Student: What is the target, and where does the binder sit on it?

Tutor: It is an ASCH domain-containing protein. The site centres on a helix bearing aromatic and acidic side chains, with nearby strands, loops and a second helix completing the surface. All structures and outcomes here come from computational prediction, not from measurement.

Student: The target sequence is: MGFQTEFNSVCKFKNDQELYELFEYGRGKMVKEGFRVFPTGQKVIAYTPDNVAVAIVRIVGCIAEINFQGEEVTEVEMEFIRKLNEEESRIQTKLAFEMFFGEQKV

The starting binder, a nanobody, is: QVQLVESGGGLVQAGGSLRLSCGASGTISDFDAIGWYRQASGKQRELVASIIFTDRTYYADSVKGRFTISRDNAKNTVYLQMNSLKPEDTAVYYCKAARTVGGENYAYWGQGTQVTVSS

Backbone model:
């Protein structure tokens, strides 16, 4: 039949370790709570844990699973395509707050 | 063919400080991430601190609050300020720089500098 799933169209990293690993290795992984679907093969914007746009990444794959604690999680793998310049980052961050994250606090 | 050269290592008393420098032959602002790793005798190399192109930093739990990574693009150098040093910090410290170009990840390592913390 189906599971409750959530479609996601951006990569928001949970912590600085996931973020560092993307840039260190040119590929990253993240773990999201719940069963989620990401657009495999597509490029998306990657965001820091505090919602700053930093890069374009390509979704390589995602795996929904139940972890050892019995929690529903989705493991997402992406490849680093390129970093955003300062203007791109500023504009994307502002728009993402309007579209996804709510009003930005400074 | 980027070359990284670490300096600033040495012998220091517990509680003391050292500042490591990582000089590069290429332009450090071109890298996506630059980090410090360490390897104690008989142990695997571990990340200590990293700084990415936005100047965001990441630290291993064992050094948070004691170590600070920074970079100076004008001097083409990355620093690791190590305060409140402990004998457990004794290791060879390596600088690493990484970037991804055309889908290929490139990593460059220095030769390392020894840090020894005596009790």
């Amino acid at each position: 039949m189906g599971f409750q799933t959530e479609f996601n169209s951006v990569c928001k990293f949970k912590n600085d370790q996931e973020l560092y690993e993307l840039f260190e290795y040119g590929r990253g992984k993240m773990v999201k709570e719940g069963f989620r679907v990401f657009p495999t093969g597509q490029k998306v914007i990657a965001y820091t844990p505090d919602n700053v746009a930093v890069a374009i990444v390509r979704i390589v794959g995602c795996i929904a699973e139940i972890n050892f604690q019995g929690e529903e999680v989705t493991e997402v793998e992406m490849e680093f395509i390129r970093k955003l310049n300062e203007e791109e980052s500023r504009i994307q961050t502002k728009l993402a707050f309007e579209m996804f994250f709510g009003e930005q606090k400074v | 063919q980027v070359q990284l050269v670490e300096s600033g290592g040495g012998l220091v008393q517990a509680g003391g400080s050292l500042r490591l420098s990582c000089g590069a032959s290429g332009t450090i602002s071109d890298f996506d991430a630059i980090g410090w790793y360490r390897q104690a005798s008989g142990k695997q190399r571990e990340l200590v601190a990293s700084i990415i192109f936005t100047d965001r930093t990441y630290y291993a739990d064992s050094v948070k609050g004691r170590f600070t990574i920074s970079r100076d693009n004008a001097k083409n150098t990355v620093y690791l300020q190590m305060n409140s040093l402990k004998p457990e910090d004794t290791a060879v410290y390596y600088c690493k720089a990484a970037r991804t170009v055309g889908g290929e990840n490139y990593a460059y390592w220095g030769q390392g500098t020894q840090v020894t913390v005596s009790s």

How do they meet?

Tutor: We number sequentially along each chain, without an antibody scheme. The target's Tyr20 and Phe23 lie against binder residues from CDR1, CDR2 and the framework. Target Glu24 forms a salt bridge with binder Lys96 and a hydrogen bond with binder Tyr37. Further salt bridges join binder Asp32 to target Lys83, and binder Arg56 to target Asp16 and Asp50.

Student: What does the first swap, N105S, do?

Tutor: It is predicted to weaken binding. In CDR3, Asn105 hydrogen-bonds to the backbone of target Glu24 and Tyr25 and rests against Tyr25. Serine keeps only the bond to Tyr25, probably because it is shorter and has fewer bonding groups. The starting design remains the running best.

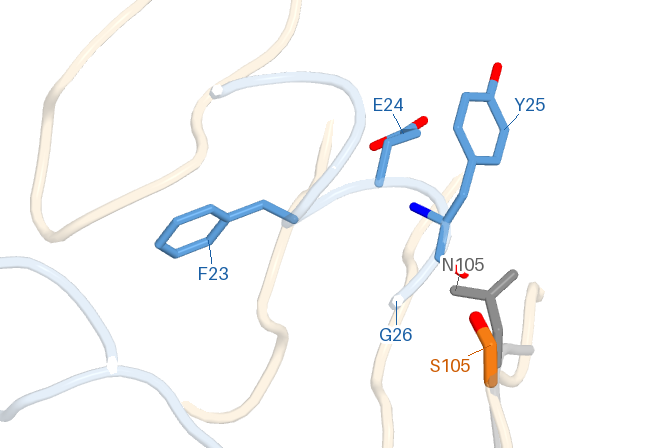
N105S is shown near target Phe23, Glu24, Tyr25 and Gly26, with the old side chain gray, the new one orange and the target's residues blue. Each close-up shows one of several predicted models, with close polar atoms joined by dashes; the text goes by what most predictions agree on, which may be fewer bonds.

Student: And Y58M, in CDR2?

Tutor: That variant is predicted to bind more tightly and becomes the running best. Tyr58 lies against target Asp16, Gln17 and Tyr20, while methionine touches just Gln17 and Tyr20. A flexible side chain may fit the helix more comfortably, but the contacts alone do not explain the gain.

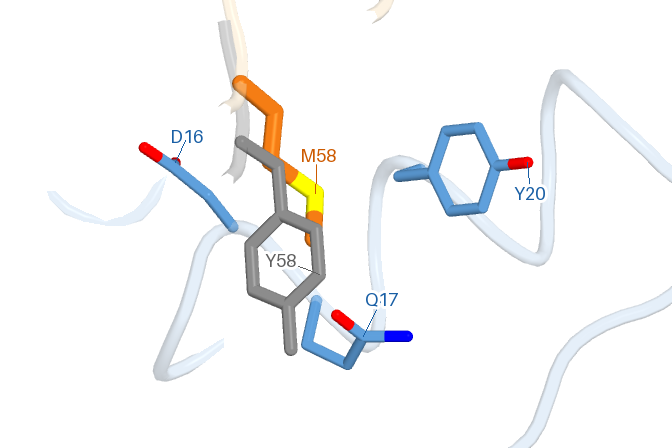
Y58M is shown with target Asp16, Gln17 and Tyr20.

Student: With Met58 in place, how does I52L fare?

Tutor: It is disfavored by the calculation. Either side chain at this CDR2 position contacts target Leu19, Tyr20 and Phe23, but the neighbouring binder Phe53 shifts from target Leu84 and Ser89 toward Lys83. Isoleucine's branching near the backbone may help set the loop's position, and it stays.

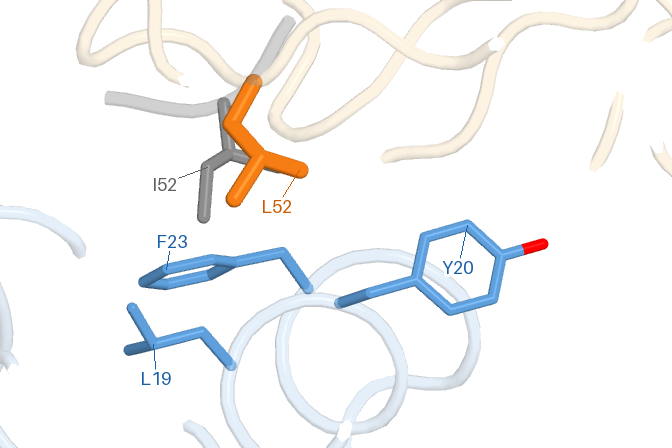
I52L is shown with target Leu19, Tyr20 and Phe23.

Student: What about K96I?

Tutor: It is predicted to impair binding. At the base of CDR3, isoleucine still touches target Glu24 but cannot replace lysine's salt bridge. Binder Tyr37 also loses its hydrogen bond to target Tyr20. A carboxylate within an interface generally benefits from a positive partner, which likely explains the preference for Lys96.

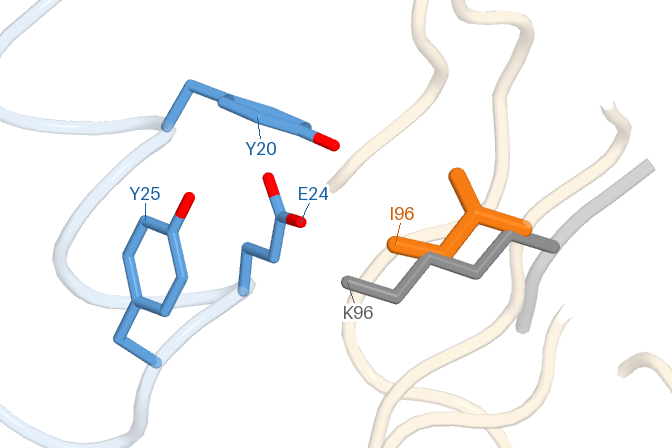
K96I is shown with target Tyr20, Glu24 and Tyr25.

Student: The next round combines D32P, A33Q, I52N and N105G. What happens?

Tutor: The result is a far poorer predicted binder, with no reliable placement on the target. In the running best, Asp32, Ala33 and Ile52 all touch target Phe23, while Asn105 bonds to the target backbone. Proline constrains a loop, glutamine adds bulk, asparagine makes a hydrophobic contact polar, and glycine removes a bonding side chain. Any of these could contribute.

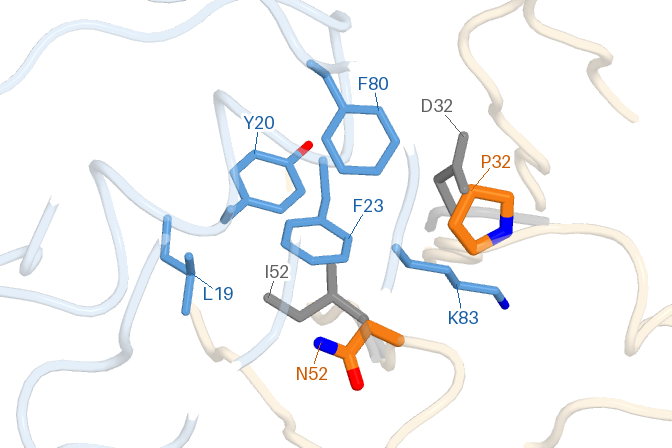
D32P and I52N are laid onto the earlier design's pose, beside target Leu19, Tyr20, Phe23, Phe80 and Lys83.

Student: How does S50T compare with the running best?

Tutor: It is inferior by the score. Threonine, like serine, meets target Tyr20 from CDR2, but binder Ile52 loses contact with that ring and Ala33 with target Glu24. The added methyl group may disturb the surrounding fit, even though a salt bridge absent from the running best forms between binder Asp32 and target Lys83.

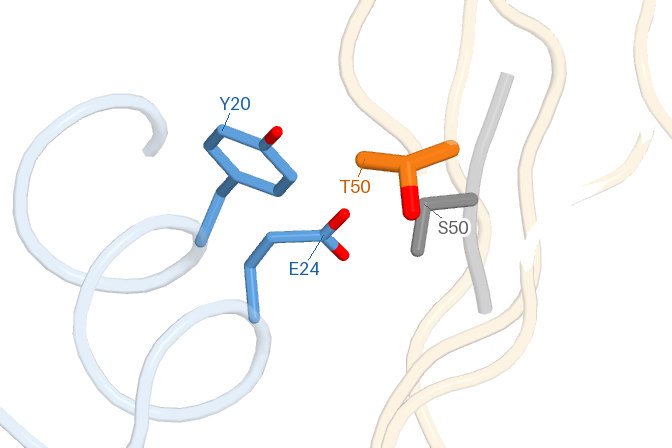
S50T is shown with target Tyr20 and Glu24.

Student: And D32F together with T100V?

Tutor: The pair is strongly disfavored by the calculation. Binder Asp32 normally lies against target Phe23 and Phe80, and Thr100 against target Gly26 and Phe80. More hydrophobic residues might seem suited to those rings, yet no dependable pose emerges, and neither swap can be singled out.

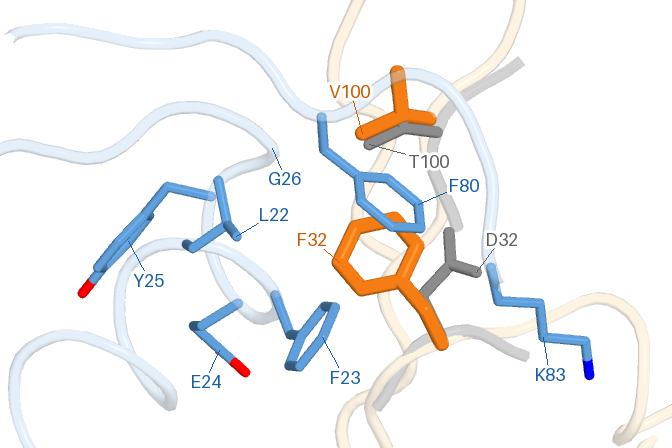
D32F and T100V are shown with target residues including Phe23, Gly26, Phe80 and Lys83.

Student: What comes of S29H with S50V?

Tutor: This variant is predicted to bind more weakly. In CDR1, Ser29 makes a backbone hydrogen bond to target Lys83, which histidine only grazes. Val50 still meets target Tyr20, but binder Ile52 and Tyr37 lose their interactions with that residue. The resemblance to S50T suggests that branching at position 50 fits poorly, though His29 may share the blame.

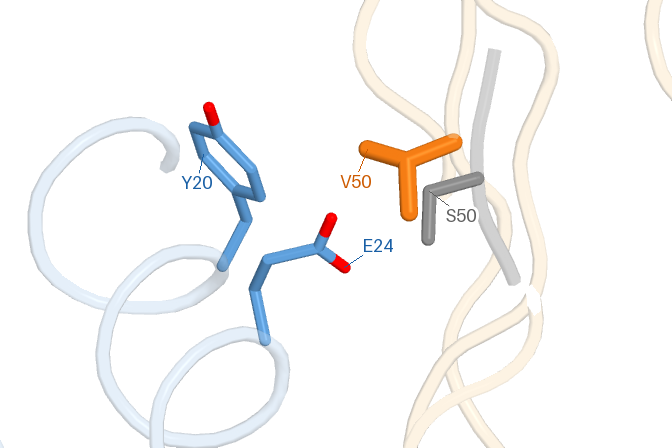
S50V is shown with target Tyr20 and Glu24.

Student: What about I52Y and N105Q?

Tutor: Together they are predicted to impair binding. Tyr52 gains a hydrogen bond to target Glu24 but gives up isoleucine's contact with Leu19. Gln105 keeps the bond to the target backbone at Glu24 and loses the one at Tyr25. The new polar contacts apparently fail to compensate, and neither swap is kept.

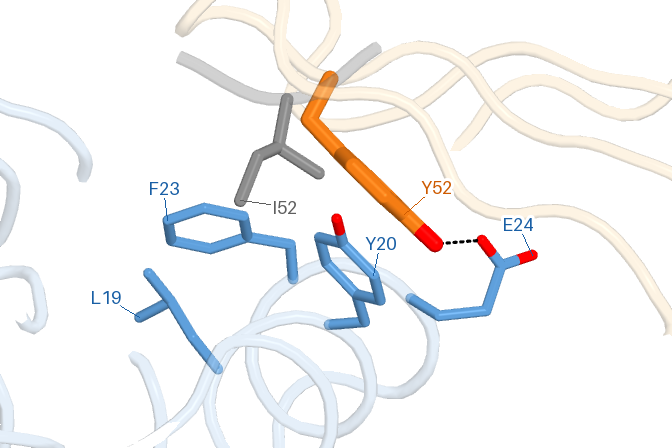
I52Y is shown with target Leu19, Tyr20, Phe23 and Glu24.

Student: What does A98I do on its own?

Tutor: That variant is predicted to bind far more weakly. Ala98, in CDR3, sits against target Glu24, and with isoleucine the binder can no longer be placed with confidence. The likely reason is that there is little room beyond alanine's methyl group.

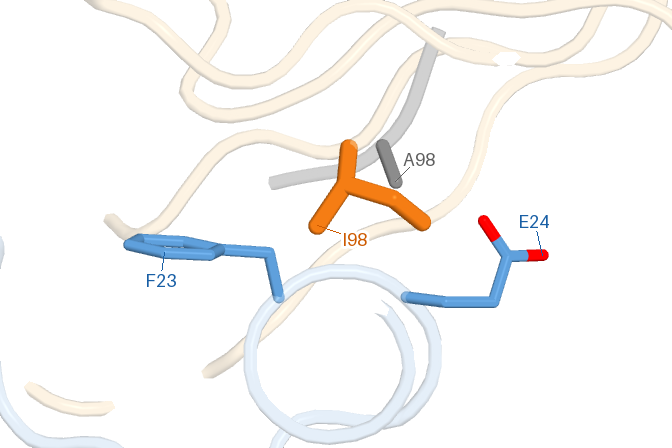
A98I is shown with target Phe23 and Glu24.

Student: And A98V?

Tutor: It is inferior by the score, though less severely. Valine preserves the contact with target Glu24, while binder Ala33 loses its own. That fits a tight space in which less added bulk does less harm. Alanine stays.

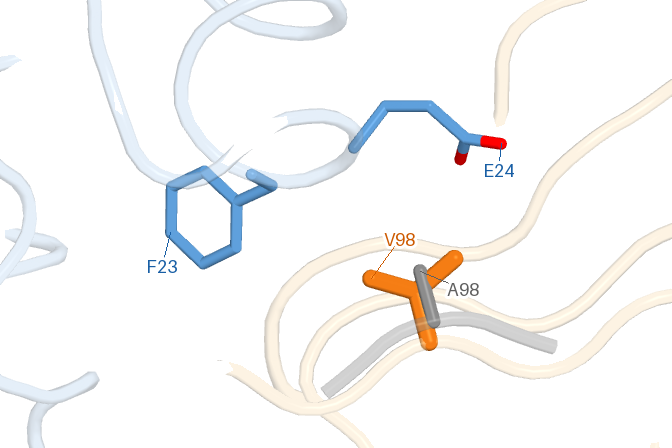
A98V is shown with target Phe23 and Glu24.

Student: How does the round with D30S, A33Q, R56A and T100Y turn out?

Tutor: It gives a much poorer predicted binder, whose pose is too uncertain to read. Alanine cannot make Arg56's salt bridges to target Asp16 and Asp50. Gln33 adds bulk where alanine meets target Phe23 and Glu24, as does Tyr100 where threonine meets Gly26 and Phe80. Binder Asp30 only brushes target Lys83 to begin with. The individual effects cannot be separated.

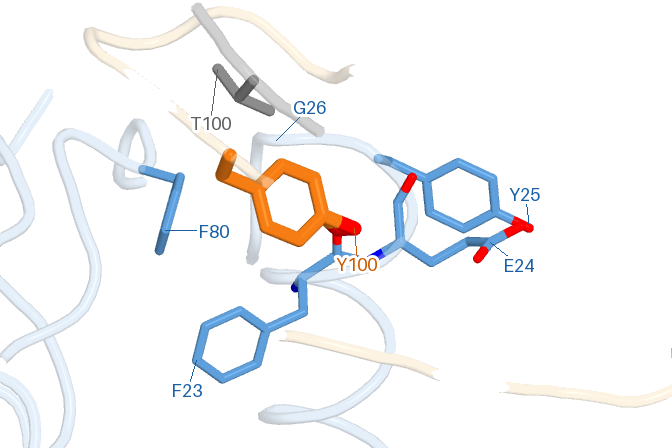
T100Y is shown with target Phe23, Glu24, Tyr25, Gly26 and Phe80.

Student: What about D30K with A98L?

Tutor: That combination is far inferior by the score. Lys30 turns a glancing contact with target Lys83 into a backbone hydrogen bond. Leu98 reaches beyond target Glu24 to Tyr20 and Phe23, while binder Ile52 loses Tyr20. Crowding at position 98 would agree with the single swaps there, although this round does not isolate it. Touching more of the target need not mean fitting it better.

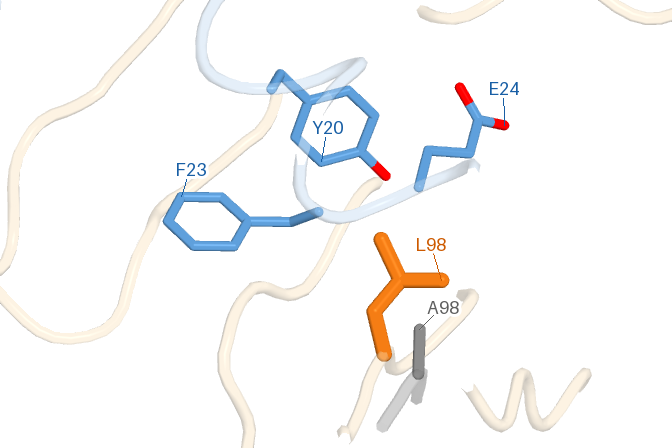
A98L is shown with target Tyr20, Phe23 and Glu24.

Student: Next come S50G, F53Y, T54Q and R56H, all in CDR2. What is the result?

Tutor: They are predicted to improve binding, and all join Met58 in the running best. Gly50 hardly touches target Tyr20, which now hydrogen-bonds to the binder backbone at Ile34 and Gly35 instead of to Tyr37. Removing the serine side chain plausibly lets the ring settle further in.

Tyr53 gives up phenylalanine's contact with target Phe23 but hydrogen-bonds to the backbone of target Asn85 and Glu86, as its added hydroxyl allows. Gln54, like threonine, only skims the target. His56 trades arginine's salt bridges for a hydrogen bond to target Asp16 and still rests on Thr48. The credit belongs to the set as a whole.

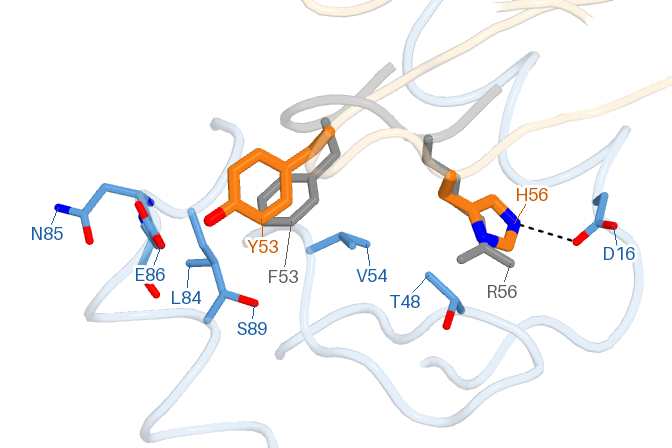
F53Y and R56H are shown with target Asp16, Thr48, Val54, Leu84, Asn85, Glu86 and Ser89.

Student: On that design, what do D32N and V101R do?

Tutor: They are disfavored by the calculation and are not kept. Asn32 stays against target Phe23 and Phe80 and bonds to the Phe23 backbone, but aspartate's salt bridge to Lys83 is gone. Binder position 101 has no lasting target contact as valine or arginine. The cost could come from the lost charge pair or from an indirect effect on CDR3.

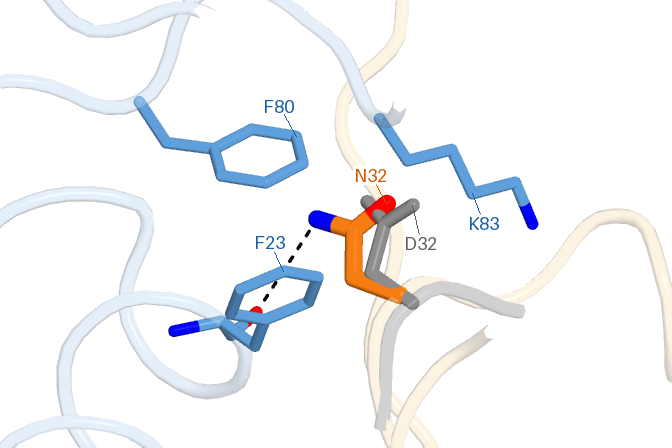
D32N is shown with target Phe23, Phe80 and Lys83.

Student: And D32N paired with D55G?

Tutor: This pair is favored by the calculation and enters the running best. Asn32 again touches target Phe23 and Phe80, and here replaces the salt bridge with a hydrogen bond to Lys83. Binder position 55 makes no stable contact before or after, but nearby Gln54 now bonds to the backbone of target Val54, and Ile52 moves from target Leu19 to Val54. Glycine may let the CDR2 turn relax. Since D32N appears in both a gain and a loss, the accompanying swap evidently matters, even without touching the target.

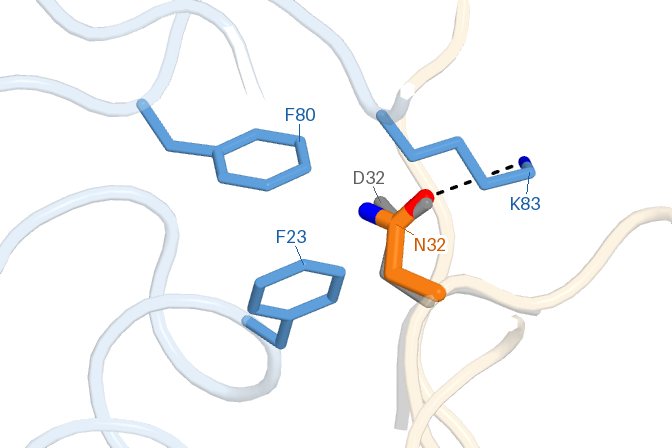
D32N is shown in this variant with target Phe23, Phe80 and Lys83.

Student: What happens with S29T, I34L, Y53F and T57N?

Tutor: The variant is predicted to bind much more weakly. Tyr53 lies against target Lys83 and Asn85 in the running best, whereas phenylalanine lies against Val54 and Ser89. Thr29 loses serine's faint contact with target Lys83, and the hydrogen bonds from CDR1 to that lysine rearrange. Leu34 keeps the backbone bond to target Tyr20, and position 57 still only grazes target Asp16. The missing hydroxyl may matter, but so may changes within the nanobody's own fold.

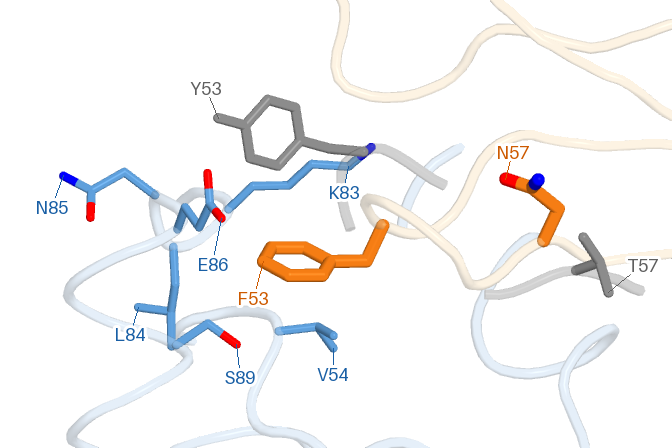
Y53F and T57N are shown with target Val54, Lys83, Leu84, Asn85, Glu86 and Ser89.

Student: How do A33R and T57K fare?

Tutor: They give a far poorer predicted binder, with no trustworthy pose, so the running best is unchanged. Ala33, in CDR1, sits against the rings of target Tyr20 and Phe23, while binder Thr57 makes only light contact with target Asp16. A long, charged arginine probably fits badly where a methyl group meets those rings, though this round cannot separate its effect from that of Lys57.

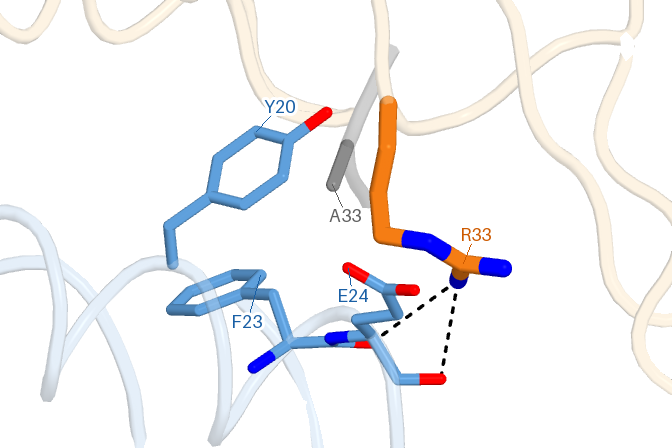
A33R is shown with target Tyr20, Phe23 and Glu24.

Student: Which design comes out best overall?

Tutor: The one carrying D32N, S50G, F53Y, T54Q, D55G, R56H and Y58M. It is far superior to the start by the score, and its interface is predicted with confidence. Its sequence is: QVQLVESGGGLVQAGGSLRLSCGASGTISDFNAIGWYRQASGKQRELVAGIIYQGHTMYADSVKGRFTISRDNAKNTVYLQMNSLKPEDTAVYYCKAARTVGGENYAYWGQGTQVTVSS

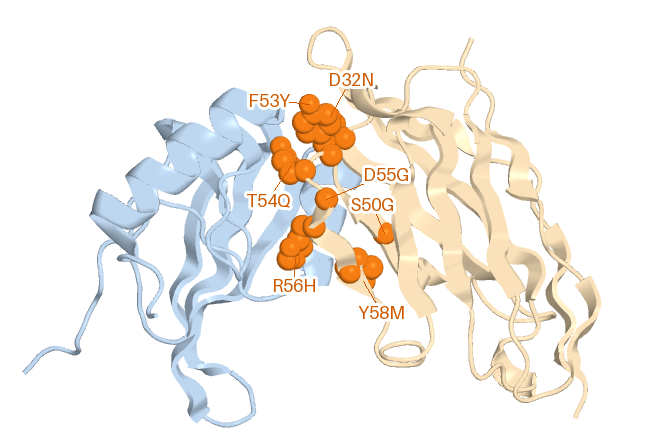
The whole final complex is shown with the target pale blue, the binder pale orange and the side chains that differ from the start as orange spheres.

Student: So what does this target want from a binder?

Tutor: The predictions favor a close fit around target Tyr20 and Phe23. Binder Ala33, Leu47, Ile52 and Met58 supply nonpolar surface, and with glycine at position 50, the backbone at 34 and 35 bonds to the tyrosine. For target Glu24, they favor a positive Lys96, a hydrogen-bonding Tyr37 and a small Ala98, with Asn105 holding the adjacent target backbone.

Around that core they favor polar and aromatic partners, supported only in combination: Asn32 at target Lys83, Tyr53 beside target Asn85, Gln54 at the target backbone and His56 at target Asp16, with Gly55 in the turn. They argue against enlarging binder position 98 and probably 33, branching at 50, removing the charge at 96, replacing Ile52 even with leucine, or shortening Asn105.